Client: The target is a tail fiber assembly protein: MIYFSATTGGFYPQEWKEEYLATGSWPDDALLLTKKEQTKYWKHVPATGKMLGVMKGRPVWLDIPPLPAPHGDTLAALARRHRDAFIKTTDSITVIDYSIDDSPLTDTQRAELTATRAAYRAWPTVENWPRVELPELPQWLLIEAVNQGYIVPDWPPVV

The starting nanobody is: QVQLVESGGGSVQAGGSLRLSCAASGTTFSNFNMGWFRQAPGKEREGVAALYTRIGTTYYADSVKGRFTVSLDNAKNTVYLQMNSLKPEDTALYYCAAMFANFPSPLRPERYDYWGQGTQVTVSA

Predicted starting complex, target first:
Amino acid sequence: MIYFSATTGGFYPQEWKEEYLATGSWPDDALLLTKKEQTKYWKHVPATGKMLGVMKGRPVWLDIPPLPAPHGDTLAALARRHRDAFIKTTDSITVIDYSIDDSPLTDTQRAELTATRAAYRAWPTVENWPRVELPELPQWLLIEAVNQGYIVPDWPPVV
Amino acid sequence: QVQLVESGGGSVQAGGSLRLSCAASGTTFSNFNMGWFRQAPGKEREGVAALYTRIGTTYYADSVKGRFTVSLDNAKNTVYLQMNSLKPEDTALYYCAAMFANFPSPLRPERYDYWGQGTQVTVSA
């Protein structure tokens, strides 16, 4: 039996569950794959142009996101694309009646969402940009963003 | 059909630096978690560094923490190991490896599904 975590984008074999629990590394959002999902995604190399992604908490084959612009783009342009991907993906979470498990966002969560999006919009103004990490996300927001299709970028690039 | 190829090994004086590269063919690193391992003659293979590529989390052996850095260049589909402040004890054959799952203890070699052939690093006193 294989579990999948939307927040880590990773697979978790049940046969190792005792070790995961002993190290505190079993994800809180682990979901058991269906037989179809396991046959389609577990230990499969994706087809050309595809990568493993997450849709509604489940694994899916996605088209590889737009590559950094071929050699002609600046590092700054690539950084802005990552910022824009976060903002665009979390737009759906900003709707006034957004709910998690039939409960609306708390006032604290709504304030965190607003503050995090503001930090992303201001990210290009921070010192040493664009070679700095993206702003951190509260855990609940990371989970919800990934559930809405957000792909956590690998940033900054190492020289 | 996934192939991993290491490069960048060589000889260096103690205190020097090297950068190892691991290139993949047949897939992108976004589908795998990556590790760097090393094996000195007569010793068991040991984990050096690991990267959970989708979330960016890194792990290091205590013996290399602060000196070695693992990173991924998605555009080149290449994982790097930057090795600074090298010591004679770092002399070994270095391997890159890839695994499908987010296994616990990512510095343990038995979790890894694919392996490169290795690149030699020699650090002279």

Consultant: Every structure and binding outcome here is computed rather than measured.

Client: Binder T28, in CDR1, grazes target I64. Does T28→L give better predicted affinity than the starting design has?

Consultant: No, about equal affinity is predicted. L28 rests against I64 and the pose shifts, but the added contact apparently counts for little. The starting design remains the current lead.

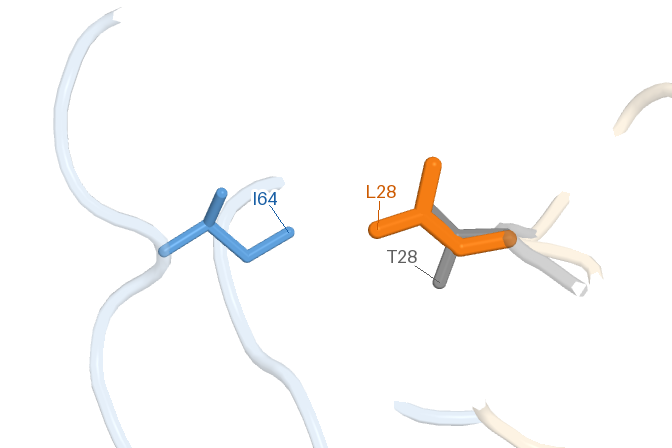
T28→L is shown beside target I64, with the old side chain gray, the new one orange and the target blue. Here and below, any dashes link polar atoms that lie close in one sampled model; only those that persist from model to model count as bonds in the text.

Client: Binder R54, in CDR2, lies against target G9 and hydrogen-bonds to its backbone. Is the R54→K design predicted to be stronger or weaker than the current lead?

Consultant: Neither; its modelled binding is equivalent, so the lead stands. K54 touches G9 without the hydrogen bond, while a shifted pose brings binder P104 against target W16. The loss and gain may cancel.

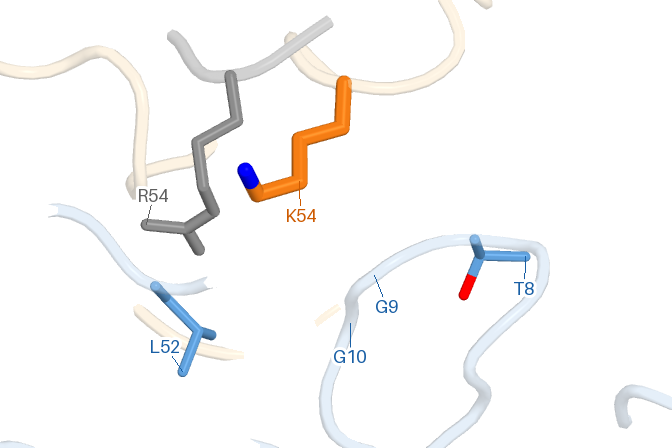
R54→K is shown with target T8, G9, G10 and L52.

Client: Binder N102, in CDR3, hydrogen-bonds to target F11, Y12 and Y20 and leans on Y12. Is weaker binding predicted for N102→W?

Consultant: Yes, weaker binding is predicted. No reliable pose emerges, but tryptophan is probably too bulky to preserve that network, which includes a backbone-to-backbone bond with F11.

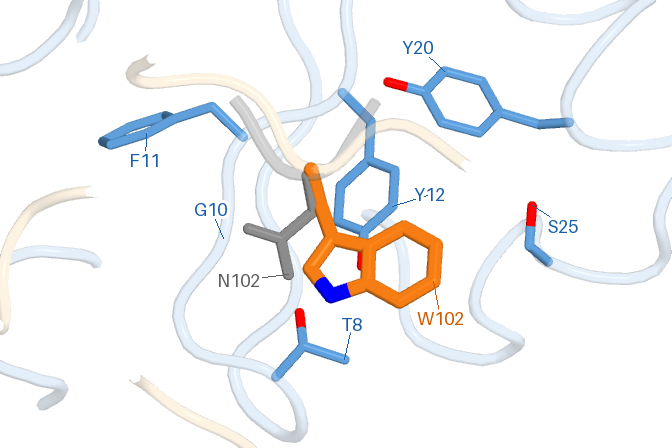
N102→W is shown with target F11, Y12 and Y20.

Client: Binder S30, in CDR1, brushes target M51, and F100, in CDR3, sits against target W42, K43 and H44. Do S30→T and F100→W improve predicted affinity?

Consultant: No, it comes out about equal, and neither is kept. T30 has no lasting contact, while W100 holds the same partners and adds target V45. That surface seems to tolerate a larger ring.

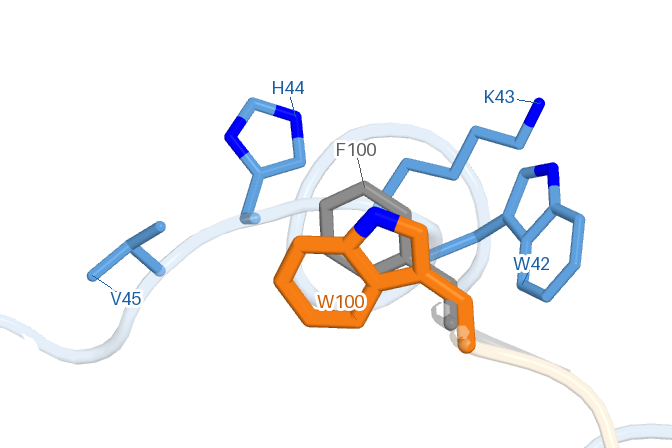
F100→W is shown with target W42, K43, H44 and V45.

Client: Binder A101, in CDR3, nestles against target P13 and W42. Is the A101→V design expected to be stronger or weaker?

Consultant: Much weaker, by prediction, with no dependable pose. Alanine's methyl group probably fills a space too tight for a branched side chain.

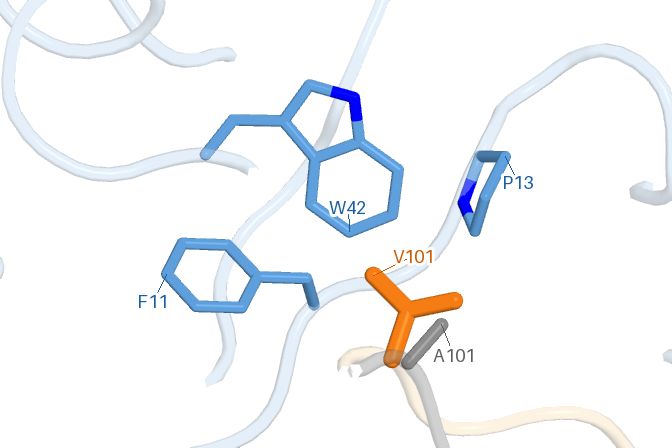
A101→V is overlaid on the earlier pose beside target F11, P13 and W42.

Client: Binder G26, in CDR1, only skims target V45. Would the G26→D design be expected to bind less well?

Consultant: No, comparable binding is expected, and the lead is unchanged. The pose shifts and D26 finds no steady partner, suggesting a position at the edge of the interface.

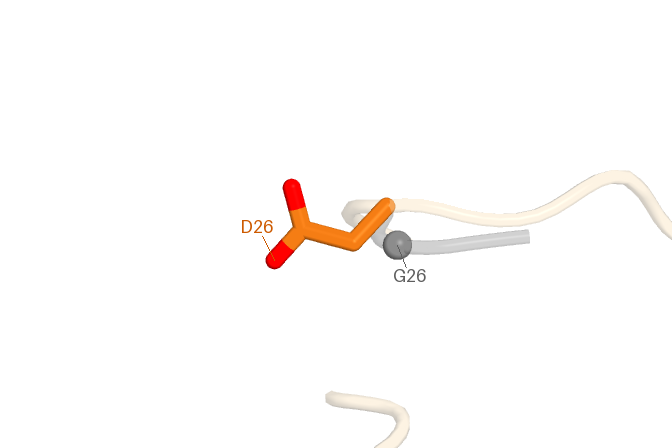
G26→D is shown with no target residue near enough to draw.

Client: Binder R54 bonds to target G9, and binder F100 covers target W42 to H44. Do R54→L and F100→L give better predicted affinity?

Consultant: No, far poorer affinity is predicted, and the binder's placement is uncertain. Leucine offers neither arginine's hydrogen bonding nor phenylalanine's flat face; either loss could be responsible.

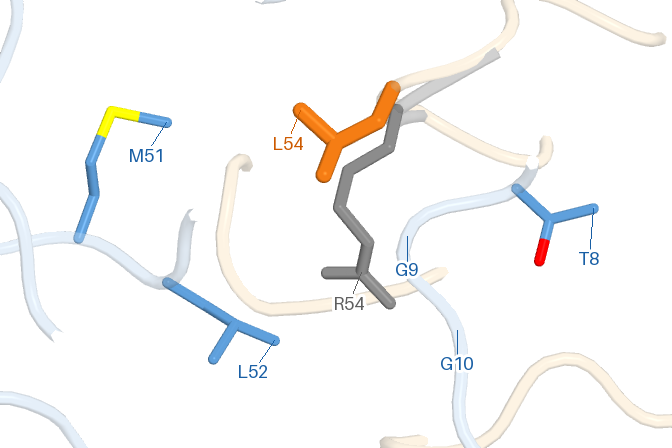
R54→L is overlaid on the earlier pose near target G9, M51 and L52.

Client: Binder P104, in CDR3, rests on target E19 and Y20. With P104→K, plus F100→H at the ring facing target W42 to H44, is predicted binding stronger or weaker?

Consultant: Far weaker in the prediction, with no trustworthy pose. Histidine is smaller and more polar than phenylalanine, and losing proline may loosen the loop, but the effects cannot be separated.

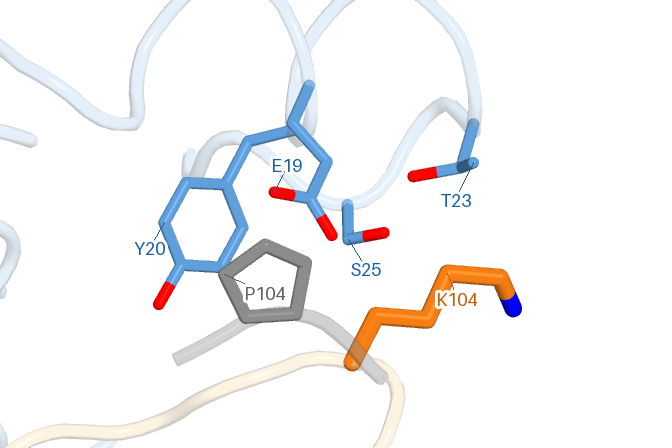
P104→K is shown with target E19, Y20, T23 and S25.

Client: Binder Y114, in CDR3, grazes target V45. Is weaker binding expected from Y114→F combined with R54→K, at the position bonded to target G9?

Consultant: No, better binding is predicted, and this becomes the current lead. The pose shifts, and K54 touches G9 and hydrogen-bonds to the backbone of target L52. F114 still only grazes V45. Binder P104 gains target W16, while binder D113 loses its salt bridge to target K43. Since R54→K alone makes little difference, the gain seems to need Y114→F, by itself or in partnership.

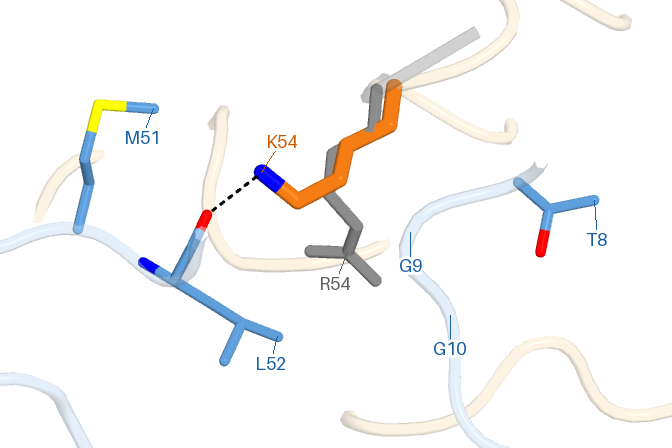
R54→K is shown with target G9, M51 and L52.

Client: Binder R111, in CDR3, lies on target W16 and forms a salt bridge with target E19. Does R111→Y improve predicted affinity over the new lead?

Consultant: Yes, far better affinity is predicted, and the mutation is carried forward. Y111 keeps W16 and gives up the E19 bridge, while binder D113 regains its bridge to target K43. An aromatic ring may suit the tryptophan better, and the restored bridge may help.

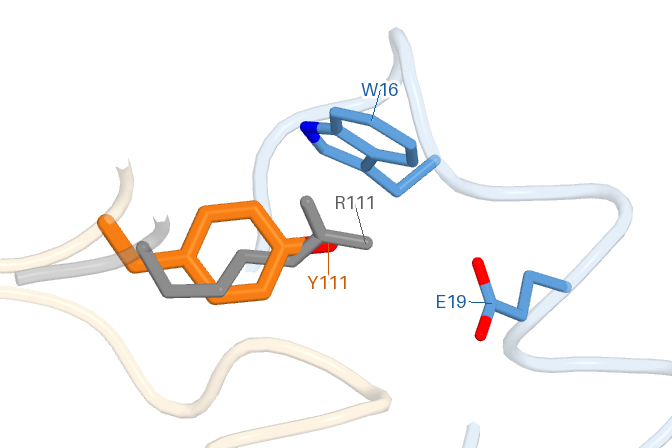
R111→Y is shown with target W16 and E19.

Client: Binder F103, in CDR3, contacts target P13 and W16. Is the F103→Y design modelled as stronger or weaker?

Consultant: Stronger in the prediction, so it becomes the current lead. Y103 touches the same two residues, and no new hydrogen bond appears, so the contacts leave the gain unexplained.

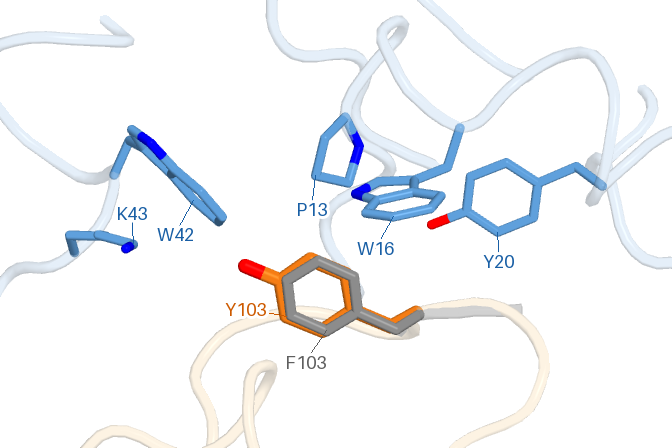
F103→Y is shown with target P13, W16 and Y20.

Client: Binder Y103 and Y111 both meet target W16, and Y103 also meets target P13. Is weaker binding expected from Y103→T with Y111→R?

Consultant: Yes, weaker binding is predicted. T103 keeps W16 but loses P13, and R111 touches W16 and again bridges to target E19. Binder A101 trades target F11 for W16. The salt bridge apparently cannot make up for two lost rings.

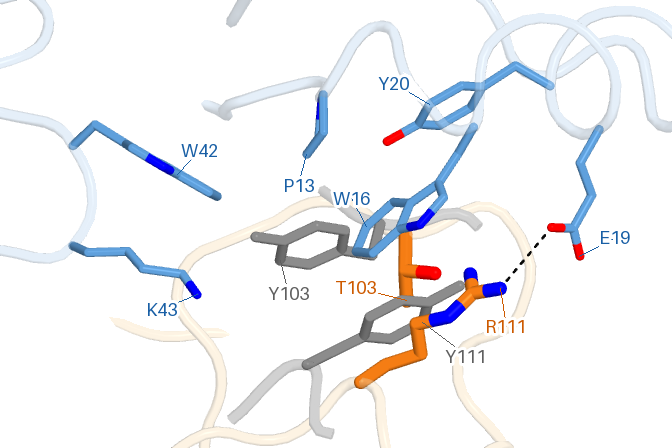
Y103→T and Y111→R are shown with target P13, W16 and E19.

Client: Binder N31, in CDR1, touches target P46 and M51 and hydrogen-bonds to the backbone of target L52. Binder I55, in CDR2, touches target T8. Do N31→K and I55→L improve predicted affinity?

Consultant: No, it is predicted to be far poorer. L55 still meets T8, but K31 retains only P46. Binder K54 also loses its L52 bond, and binder F32 loses target V45. Losing both bonds to L52 is a plausible cause, though neither mutation is tried alone.

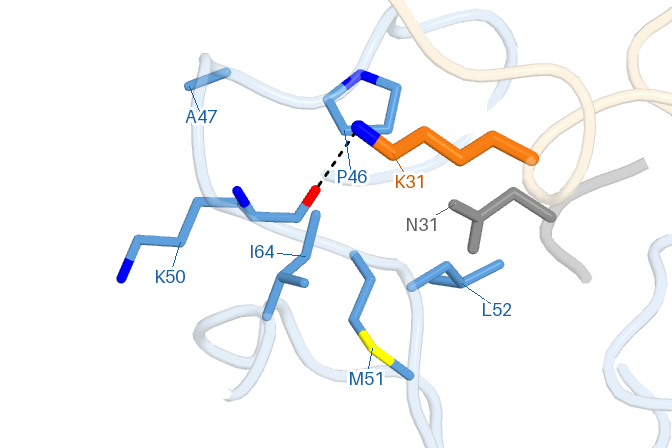
N31→K is shown with target P46, M51 and L52.

Client: Binder A101 now sits among target F11, P13 and W42. Is the A101→Y design predicted to be stronger or weaker?

Consultant: It is modelled as far weaker, and no convincing pose forms. As with valine, the likely trouble is lack of room, even with aromatic neighbours.

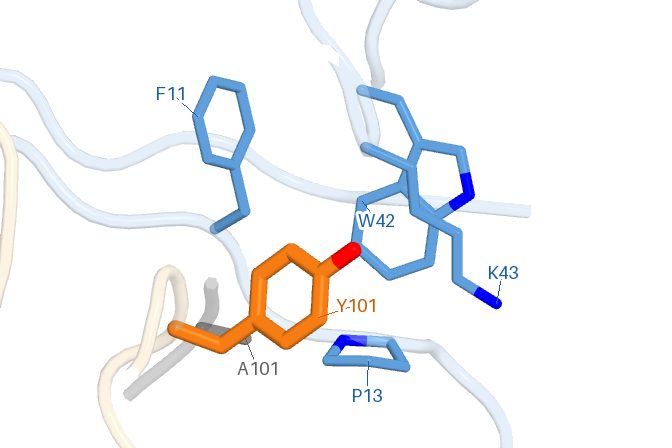
A101→Y is shown with target F11, P13, W42 and K43.

Client: Binder P104 lies against target W16, E19 and Y20. Would the P104→E design be expected to bind less well?

Consultant: Yes, much weaker binding is predicted, with no reliable placement. Glutamate could repel E19, but the design containing lysine here also fares badly, so losing proline's compact, rigid ring is the likelier shared cause.

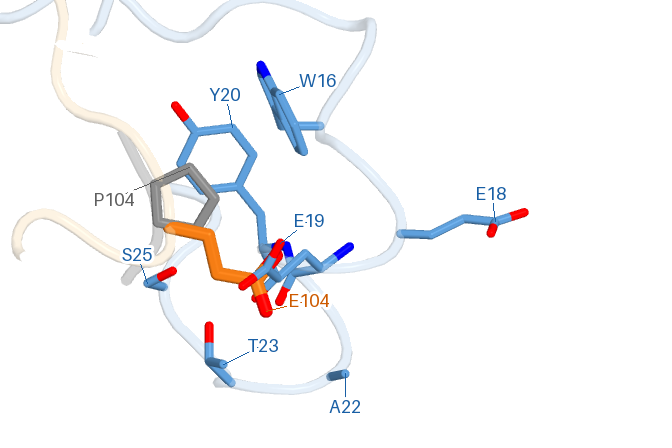
P104→E is overlaid on the earlier pose beside target W16, E19 and Y20.

Client: Binder Y103 rests on target P13 and W16, and its CDR3 neighbour S105 hydrogen-bonds to target E19. Do Y103→R and S105→L give better predicted affinity?

Consultant: No, far poorer affinity is predicted, and the pose is unresolved. The pair removes an aromatic ring and serine's hydrogen-bonding hydroxyl; either or both may matter.

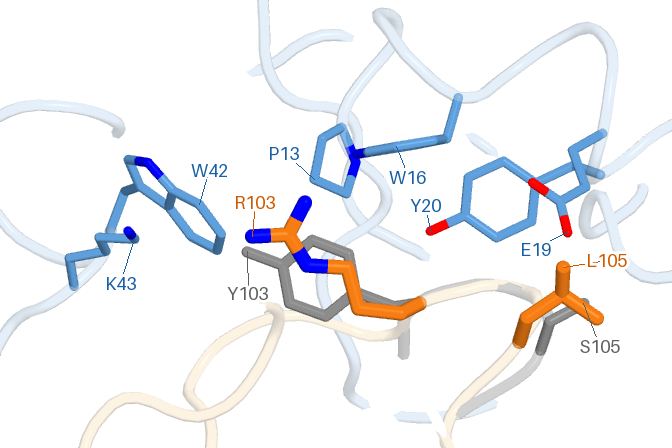
Y103→R and S105→L are overlaid on the earlier pose near target P13, W16 and E19.

Client: Which design is best overall?

Consultant: The one carrying R54→K, F103→Y, R111→Y and Y114→F. It is predicted to bind far better than the start, with a confidently modelled interface.

Its sequence is: QVQLVESGGGSVQAGGSLRLSCAASGTTFSNFNMGWFRQAPGKEREGVAALYTKIGTTYYADSVKGRFTVSLDNAKNTVYLQMNSLKPEDTALYYCAAMFANYPSPLRPEYYDFWGQGTQVTVSA

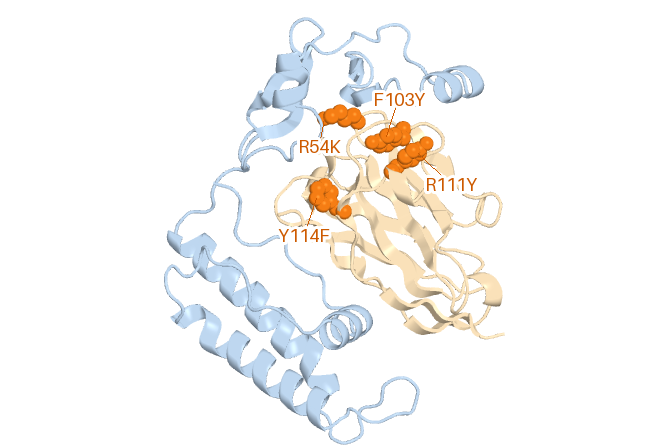
The whole complex is shown with the target pale blue, the binder pale orange and the mutated side chains as orange spheres.

Client: What does this target want from a binder?

Consultant: The predictions favor an interface carried mainly by CDR3. They favor tyrosines at binder positions 103 and 111 against target W16, and phenylalanine at binder 100 along target W42 to V45, where tryptophan also seems tolerated. Within that loop, the binder appears to need tiny A101, hydrogen-bonding N102 and rigid P104.

Around this core, the best design has binder N31 and K54 bonding to the backbone of target L52, and binder F114 against target V45. Binder S105 and R108 engage target E19, and binder D113 pairs with target K43, though the separate worth of these contacts is untested.

The predictions argue against extra bulk at binder 101 or 102 and a charged replacement for P104. Less directly, since the evidence comes from paired mutations, they discourage leucine or histidine at 100, removing the ring at 103, and disrupting the hydrogen bonds of N31 or S105. The mutations tried at peripheral binder positions 26, 28 and 30 show no clear benefit.